Reshaping a minibinder for a Vibrio DUF2513 domain-containing protein

The target, a DUF2513 domain-containing protein from Vibrio, or possibly one domain of it: MNKKSDLSNPELAEIYIITLFSRLYESWPTSIPVTAQDITGIEFDMESLFYPDAPAIPKEWNVCESLLNWLEMEGYIFGDRSGGDVFTWRQCQLTQKAIEAMKSLPDPLNPESKRTLADGFLDAAKDLSKQSIHELVKVGMTSLYQQISG

The starting binder, 84 residues long: DRELLEAAIEMARAELAEADREGWPPSSRRRVERALALLEEVLETGEAEEDEMVIARLGDELVPVLLRTDGEVTIGPPQRVAAQ

Here is the predicted structure of the unmutated complex.
């Protein structure tokens, strides 16, 4: 079998952004736990890391971890990480600025409607296989970044 | 084994230094600080309240560390984290 996950790191990150933001939006202002397993859907036995022939950590988990770090660094999320596990947040929440921006920015896939960016993420989370998620994330995250950074 | 515990502490200190050098997010830095504090407490007291897995990120490697309630430490082989 020559094929593994064929998605590139940016493509995986787009899927994970949709999954994460939709869950955090629905739970806001309640913090929820976030794990790489829950976001990626890829199971990995952390205890196997101590075996002599330890399997590689899935690239999906590494992408997820990097994404969460970037999202916190840029002011989209905050919360409480576990004491030593880089793949787990014990509590995670969208920042108030992120929530307000998601409610006020237009849905890039329906720019002439009253639909918001939050509506777009919530809909995309229902079917992560749609090709439209690339444009949603590209335009939506650019708009979100400009509003939070500005 | 005190030698393994001291090695784990040195790795956590190296990770904290890397967190400062690379400007890691506050939650990531706090994770390392908590791990280091736990290991240092075990060095003084000889025990932990619960088993804890500490995974140190050092450059492009992750090093797993398991701390048991009796203060025993296991350090697993490094895992390379390749950028893709």
């Amino acid at each position: 079998m020559n094929k593994k996950s064929d998605l590139s790191n940016p493509e995986l990150a787009e899927i994970y952004i949709i999954t994460l933001f939709s869950r955090l939006y629905e739970s806001w202002p309640t913090s929820i736990p976030v794990t790489a397993q829950d976001i990626t859907g890829i199971e990995f036995d952390m205890e196997s890391l101590f075996y002599p022939d330890a399997p590689a950590i899935p690239k999906e988990w590494n992408v997820c971890e990097s994404l969460l770090n970037w999202l916190e660094m840029e002011g989209y999320i905050f919360g409480d990480r576990s004491g030593g596990d880089v793949f787990t947040w014990r509590q995670c929440q969208l920042t108030q600025k992120a929530i307000e921006a998601m409610k006020s920015l237009p849905d890039p896939l329906n720019p002439e409607s009253k639909r918001t960016l939050a509506d777009g993420f919530l809909d995309a989370a229902k079917d992560l296989s749609k090709q439209s998620i690339h444009e949603l994330v590209k335009v939506g995250m650019t708009s979100l970044y400009q509003q939070i950074s500005g | 084994d005190r030698e393994l515990l001291e090695a784990a502490i040195e790795m956590a200190r190296a990770e904290l230094a890397e967190a400062d050098r690379e400007g890691w997010p506050p939650s990531s830095r706090r994770r390392v600080e908590r791990a280091l504090a736990l290991l240092e407490e075990v060095l003084e007291t000889g025990e932990a309240e619960e088993d804890e897995m500490v995974i140190a990120r050092l450059g492009d490697e992750l090093v797993p560390v398991l701390l048991r309630t009796d203060g025993e430490v296991t350090i697993g082989p490094p895992q390379r984290v390749a950028a893709q």

The site had an oily side, around the target's M46, L49 and F50, which met the binder's strands. Its more polar side, including E72 and the stretch from G79 to F87, met the binder's second helix. Binding was never measured: every structure and outcome here came from prediction. Each variant was built on the working design, the best so far, and compared with it.

1. We began at the binder's tail with Q84S. The glutamine had rested on the target's K59, with a backbone hydrogen bond to N9. The prediction hardly moved. Serine made no lasting contact, so those tail interactions were probably dispensable. The starting binder remained the working design.

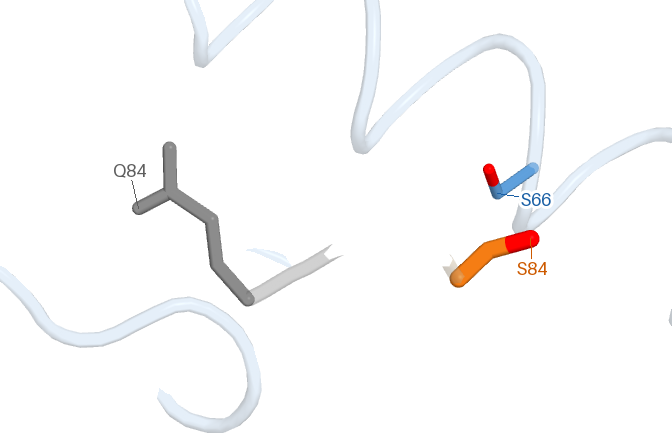
Q84S near the target's S66, with the old binder overlaid on the new pose; in close-ups, old side chains are gray, new ones orange and target residues blue. Throughout, dashed lines are the polar contacts of just the one model drawn; a bond that most other predictions lack is treated as absent in the text.

2. I55H+I75W altered the binder's strands. I55 had packed against the target's M46 and bonded to G84, backbone to backbone, while I75 only grazed F50. The result was a large predicted loss, with no reliable placement on the target. A polar ring beside methionine, or tryptophan's bulk, might have been responsible.

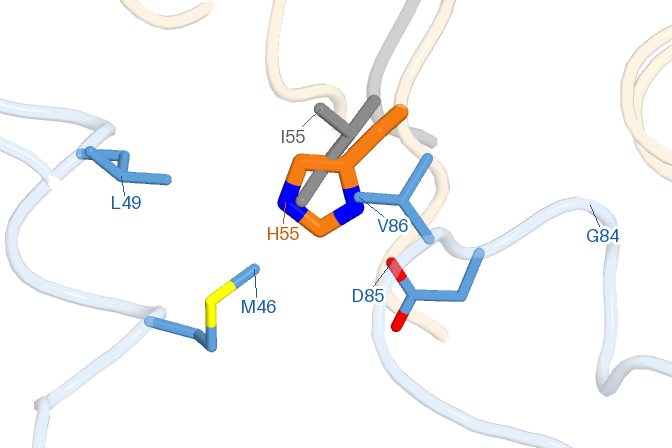
I55H with the target's M46, L49, G84, D85 and V86.

3. L62M replaced a second-strand leucine that lay against the target's F87. It was a predicted draw and was not kept. Methionine reached both V86 and F87, suggesting that a flexible, oily chain could do leucine's job.

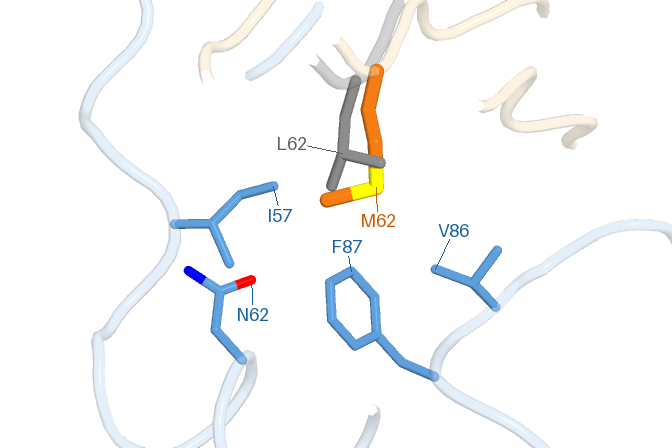
L62M with the target's I57, N62, V86 and F87.

4. P25Q+P64A exchanged two prolines. P25, in a loop, had sat on the target's N69, E72 and M73, and P64, in the second strand, on L49 and F50. A large predicted loss followed, and the binding pose became uncertain. Either ring might have supplied needed packing or backbone rigidity.

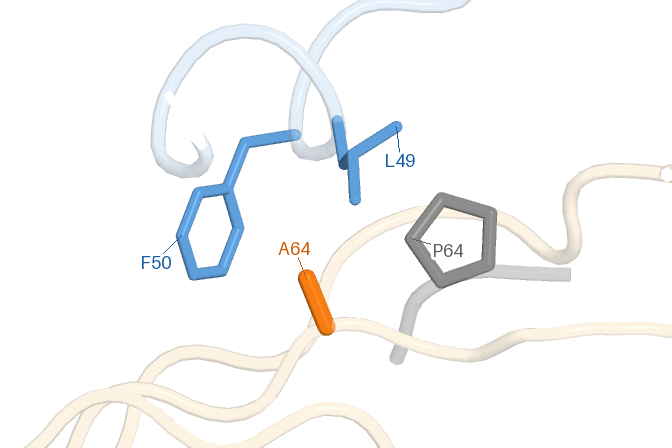
P64A with the target's L49 and F50.

5. In R34Q+P77A, the helical arginine had formed a salt bridge with the target's D80, and the loop proline had touched F50. This gave a predicted loss and no dependable pose. Both contacts had been disturbed at once, so neither replacement could be singled out.

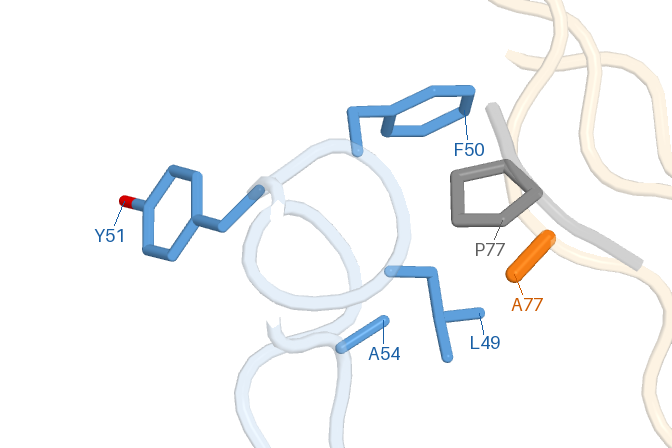
P77A with the target's L49, F50, Y51 and A54.

6. R57H changed a first-strand arginine that paired with the target's E65. The predicted outcome was essentially unchanged, and the working design stood. Histidine merely brushed V86, while small contacts shifted elsewhere. The salt bridge seemed to be worth little, as is common where water competes for the charges.

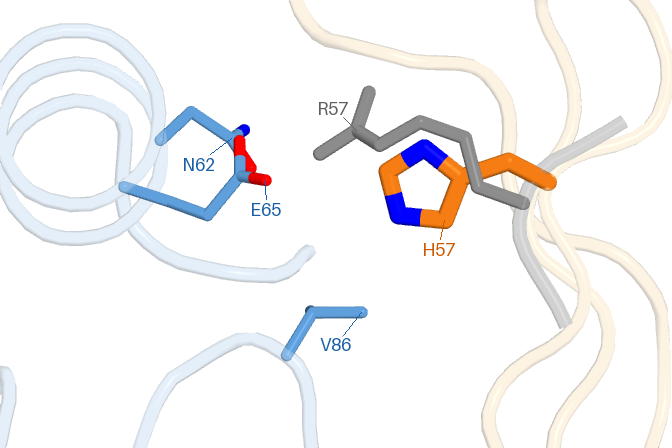
R57H with the target's N62, E65 and V86.

7. Next came S27W+V65F. The helical S27 had hydrogen-bonded to the target's E72 through side chain and backbone, and nestled against R81; V65, on the second strand, scarcely met F50. The predicted loss was large, leaving no trustworthy pose. Tryptophan plausibly crowded a tight polar spot, although the phenylalanine might also have interfered.

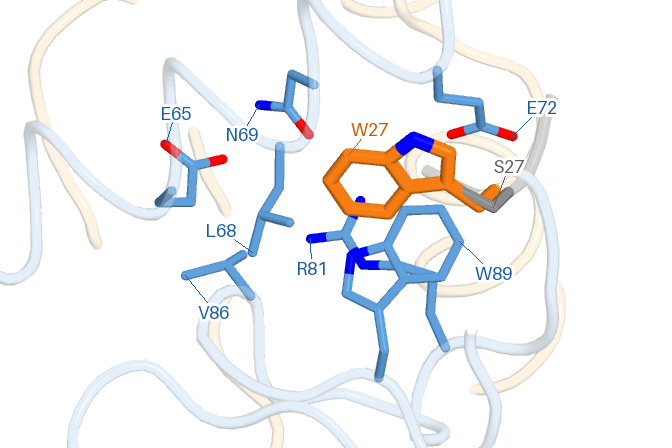
S27W overlaid on the earlier design's pose, near the target's N69, E72, R81 and W89.

8. P64S changed only the proline lying on the target's L49 and F50. It produced a large predicted loss, and the binder could not be placed with confidence. Together with the earlier alanine variant, this suggested that a smaller side chain could not reproduce the ring's fit against that oily patch.

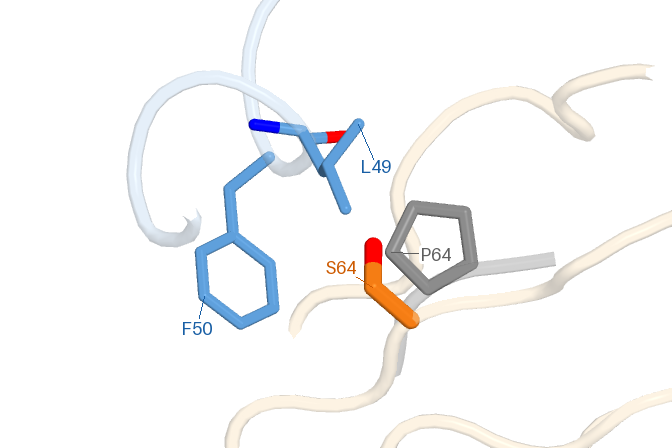
P64S with the target's L49 and F50.

9. R30Q+R34S replaced two arginines on the second helix. R30 had bonded to the backbone of the target's G79, and R34 had paired with D80. The pair brought a predicted gain and became the working design. Q30 now bonded to the target's D80 and R81 backbone, while S34 lay on S82 and bonded to the G83 backbone. The binder's S27 also gained a bond to the target's G79, and S28 bonded to E72. Shorter, neutral side chains apparently let the helix settle against the loop, though the credit could not be divided.

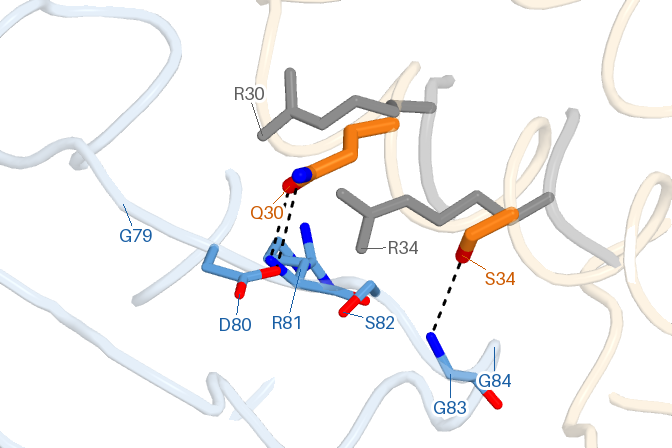
R30Q+R34S with the target's G79 through G84.

10. A83P fell in the binder's tail, where alanine had no persistent contact with the target. Here there was a predicted gain, and the replacement was carried forward. Proline made no steady contact either, and the binder's I55 slipped off the target's M46. The contacts did not explain the improvement; a stiffer tail was one possibility.

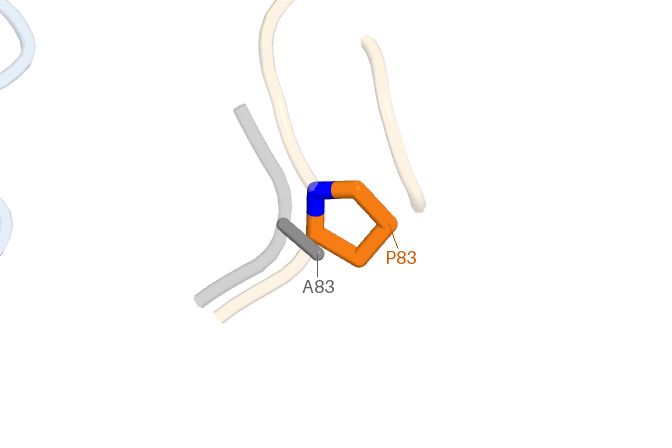
A83P, with no target residue close enough to be drawn.

11. R31N replaced a helical arginine that stretched over the target's R81, G84 and V86, despite sharing R81's charge. The predicted loss was large. Asparagine kept those neighbors and bonded to the backbones of R81 and D85, but the binder's Q30 lost its bond to the target's D80, and S34 its bond to G83. Arginine's long chain perhaps held the helix and loop in better register.

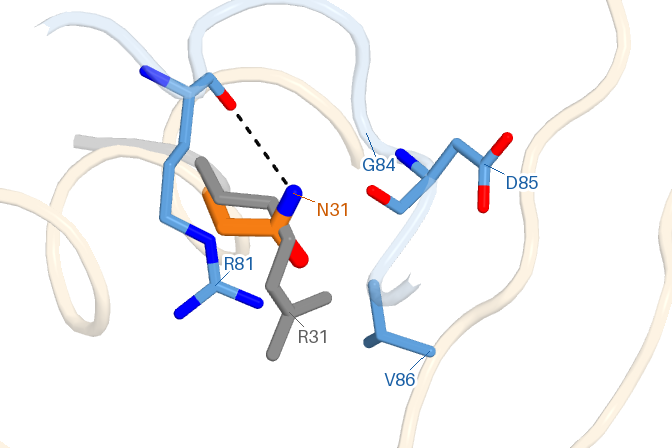
R31N with the target's R81, G84, D85 and V86.

12. A35S+L62V involved residues at the margins: A35 skimmed the target's G84, and L62 by now only grazed I57, N62, V86 and F87. The variant showed a predicted loss. Serine still skimmed G84, but valine reached only I57. Farther away, the binder's S27 lost its bond to the target's G79, and S28 traded E72 for N69. Either replacement might have nudged the helix out of position.

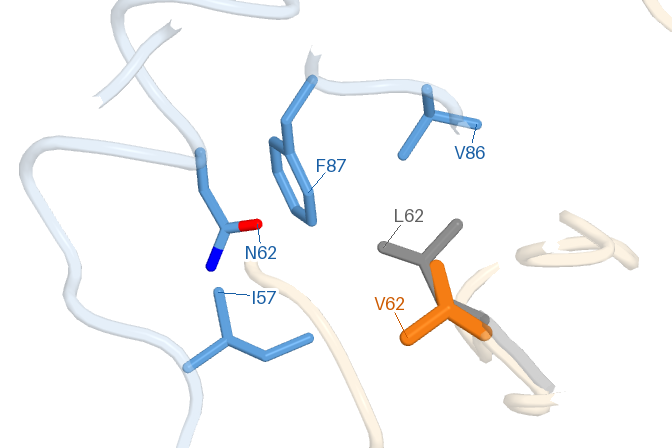
L62V with the target's I57, N62, V86 and F87.

13. Q30H+Q79A exchanged two glutamines. Q30 had bonded to the target's D80 and R81 backbone; Q79, in a loop, had packed on L49 and I57 and bonded to the backbones of P55 and I57. A predicted loss resulted. Histidine only rested on S82, and alanine only on I57. The missing hydrogen bonds, at either position or both, were the likely cost.

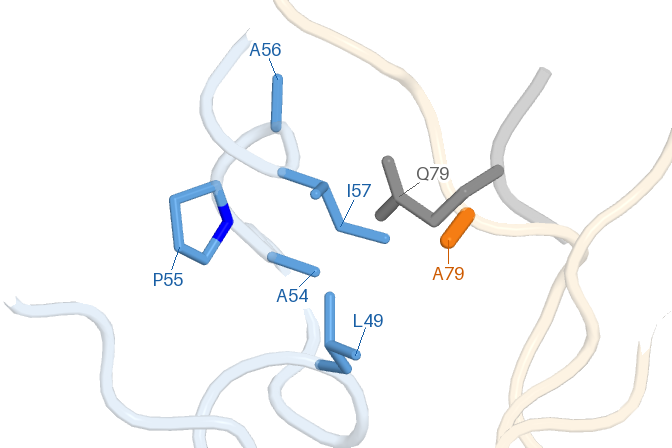
Q79A with the target's L49, A54, P55, A56 and I57.

14. L62E returned to the leucine lightly touching the target's I57, N62, V86 and F87. This time the outcome was a large predicted loss. Glutamate landed near the target's E65, which also lost a bond to the binder's Q84. Since methionine had been tolerated, repulsion and an acid in oily surroundings were the probable causes.

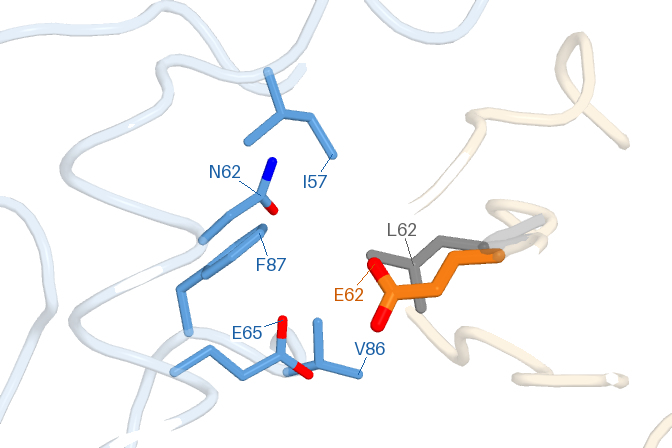
L62E with the target's I57, N62, E65, V86 and F87.

15. R31E reversed the charge of the arginine lying across the target's R81, G84 and V86. The variant suffered a large predicted loss and had no well-defined pose. Neither removing nor reversing the charge beside R81 had helped, suggesting that arginine's reach and packing outweighed any repulsion.

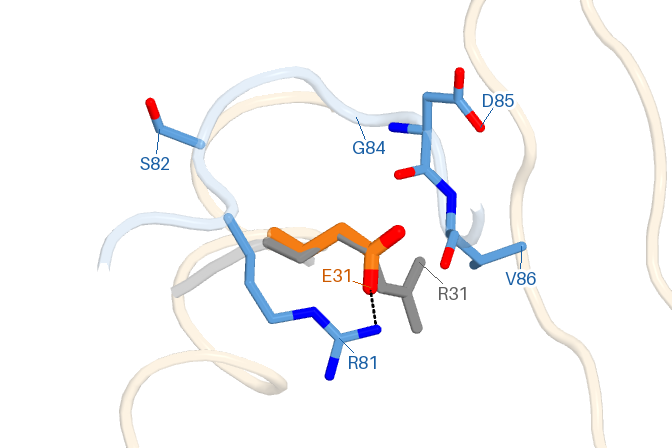
R31E with the target's R81, S82, G84, D85 and V86.

16. M53I+I55M swapped two first-strand side chains. M53 had packed on the target's M46 and F50; I55 had touched V86 and F87 and bonded to the G84 backbone. The swap yielded a predicted gain and became the working design. I53 kept M46 and F50 and added E47, while M55 bridged M46 and V86 and preserved the backbone bond. Together they probably filled the oily surface more snugly.

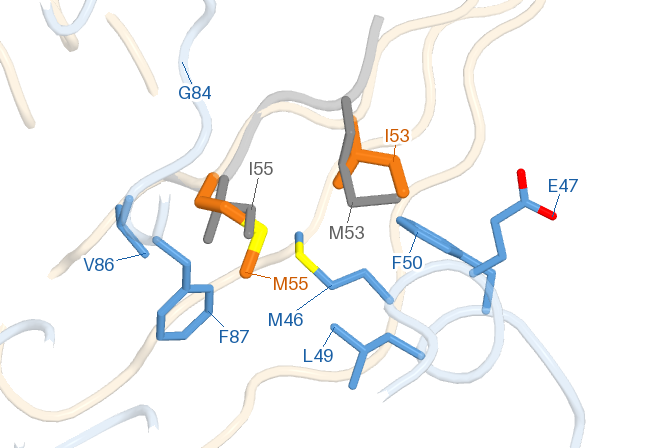
M53I+I55M with the target's M46, E47, L49, F50, G84, V86 and F87.

17. S28D changed a helical serine that hydrogen-bonded to the target's E72 and R81. It came out as a predicted loss. Aspartate formed a salt bridge with R81, but gave up the E72 bonds and sat near the target's acidic E65. The binder's S27 also lost its bond to the target's G79. The new ion pair apparently could not repay the disrupted network.

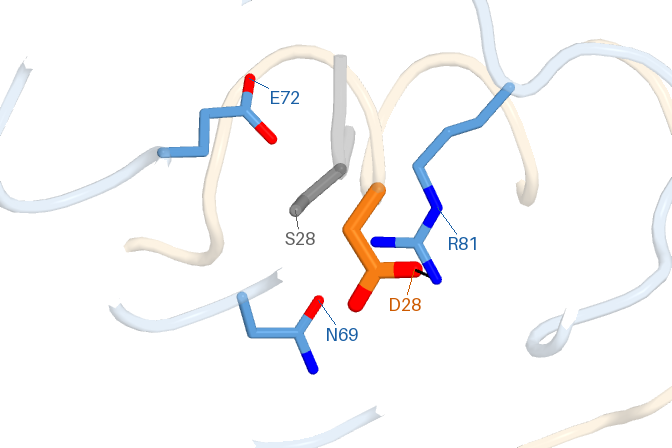
S28D with the target's N69, E72 and R81.

18. S28D+T74I combined that replacement of the serine bonded to the target's E72 and R81 with a change to T74, a third-strand residue resting on F50. Again there was a predicted loss. Isoleucine stayed on F50, and aspartate again paired with R81 at the expense of the E72 bonds. The oilier side chain did not appear to compensate.

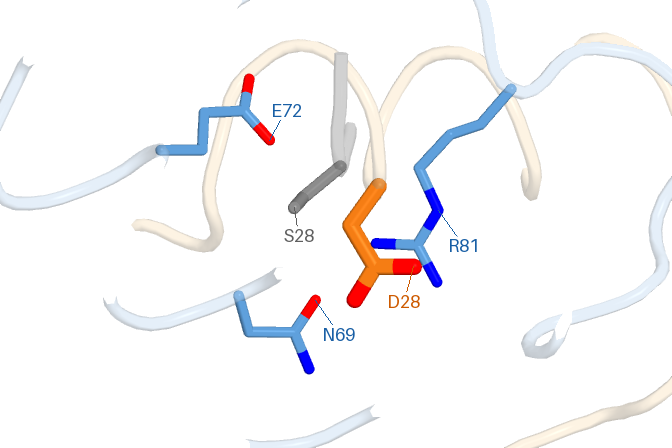
S28D, in the S28D+T74I variant, with the target's N69, E72 and R81.

The best design overall was variant 16, carrying R30Q+R34S+M53I+I55M+A83P. It showed a large predicted gain over the start, with a confidently modelled interface.

Its sequence: DRELLEAAIEMARAELAEADREGWPPSSRQRVESALALLEEVLETGEAEEDEIVMARLGDELVPVLLRTDGEVTIGPPQRVAPQ

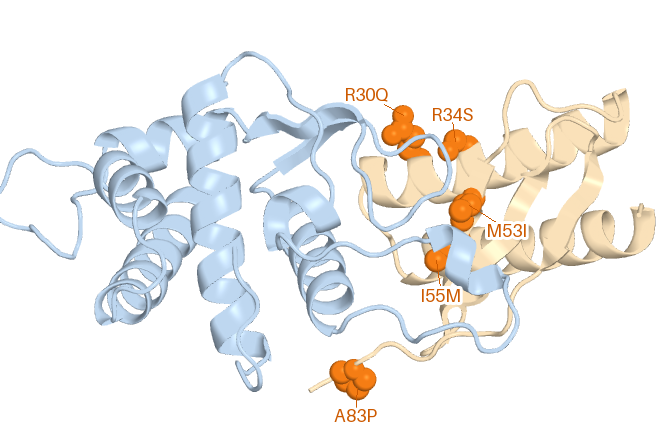
The final complex, with the target pale blue, the binder pale orange and the changed side chains as orange spheres.

So what did this target want? On its oily side, the predictions favored close-fitting nonpolar residues: the binder's I53 and M55 against the target's M46, and above all P64 against L49 and F50. At binder position 62, they favored leucine or methionine near the target's V86 and F87.

On the polar side, they favored small, neutral hydrogen-bonding residues: the binder's S27 and S28 at the target's E72, and Q30 with S34 along the D80 to G83 stretch. Binder position 31 was the exception, preferring a long arginine even beside the target's R81. Proline at binder position 83 helped for unclear reasons, while the R57 salt bridge and the Q84 contacts seemed optional.

The predictions argued against acids at binder positions 28, 31 and 62, and against shrinking P64 or R31. Less certainly, since these came in paired replacements, they discouraged aromatic rings at 27, 30 and 55 and the removal of P25 or Q79. Throughout, a snug fit and an intact hydrogen-bond network appeared to count for more than an extra salt bridge.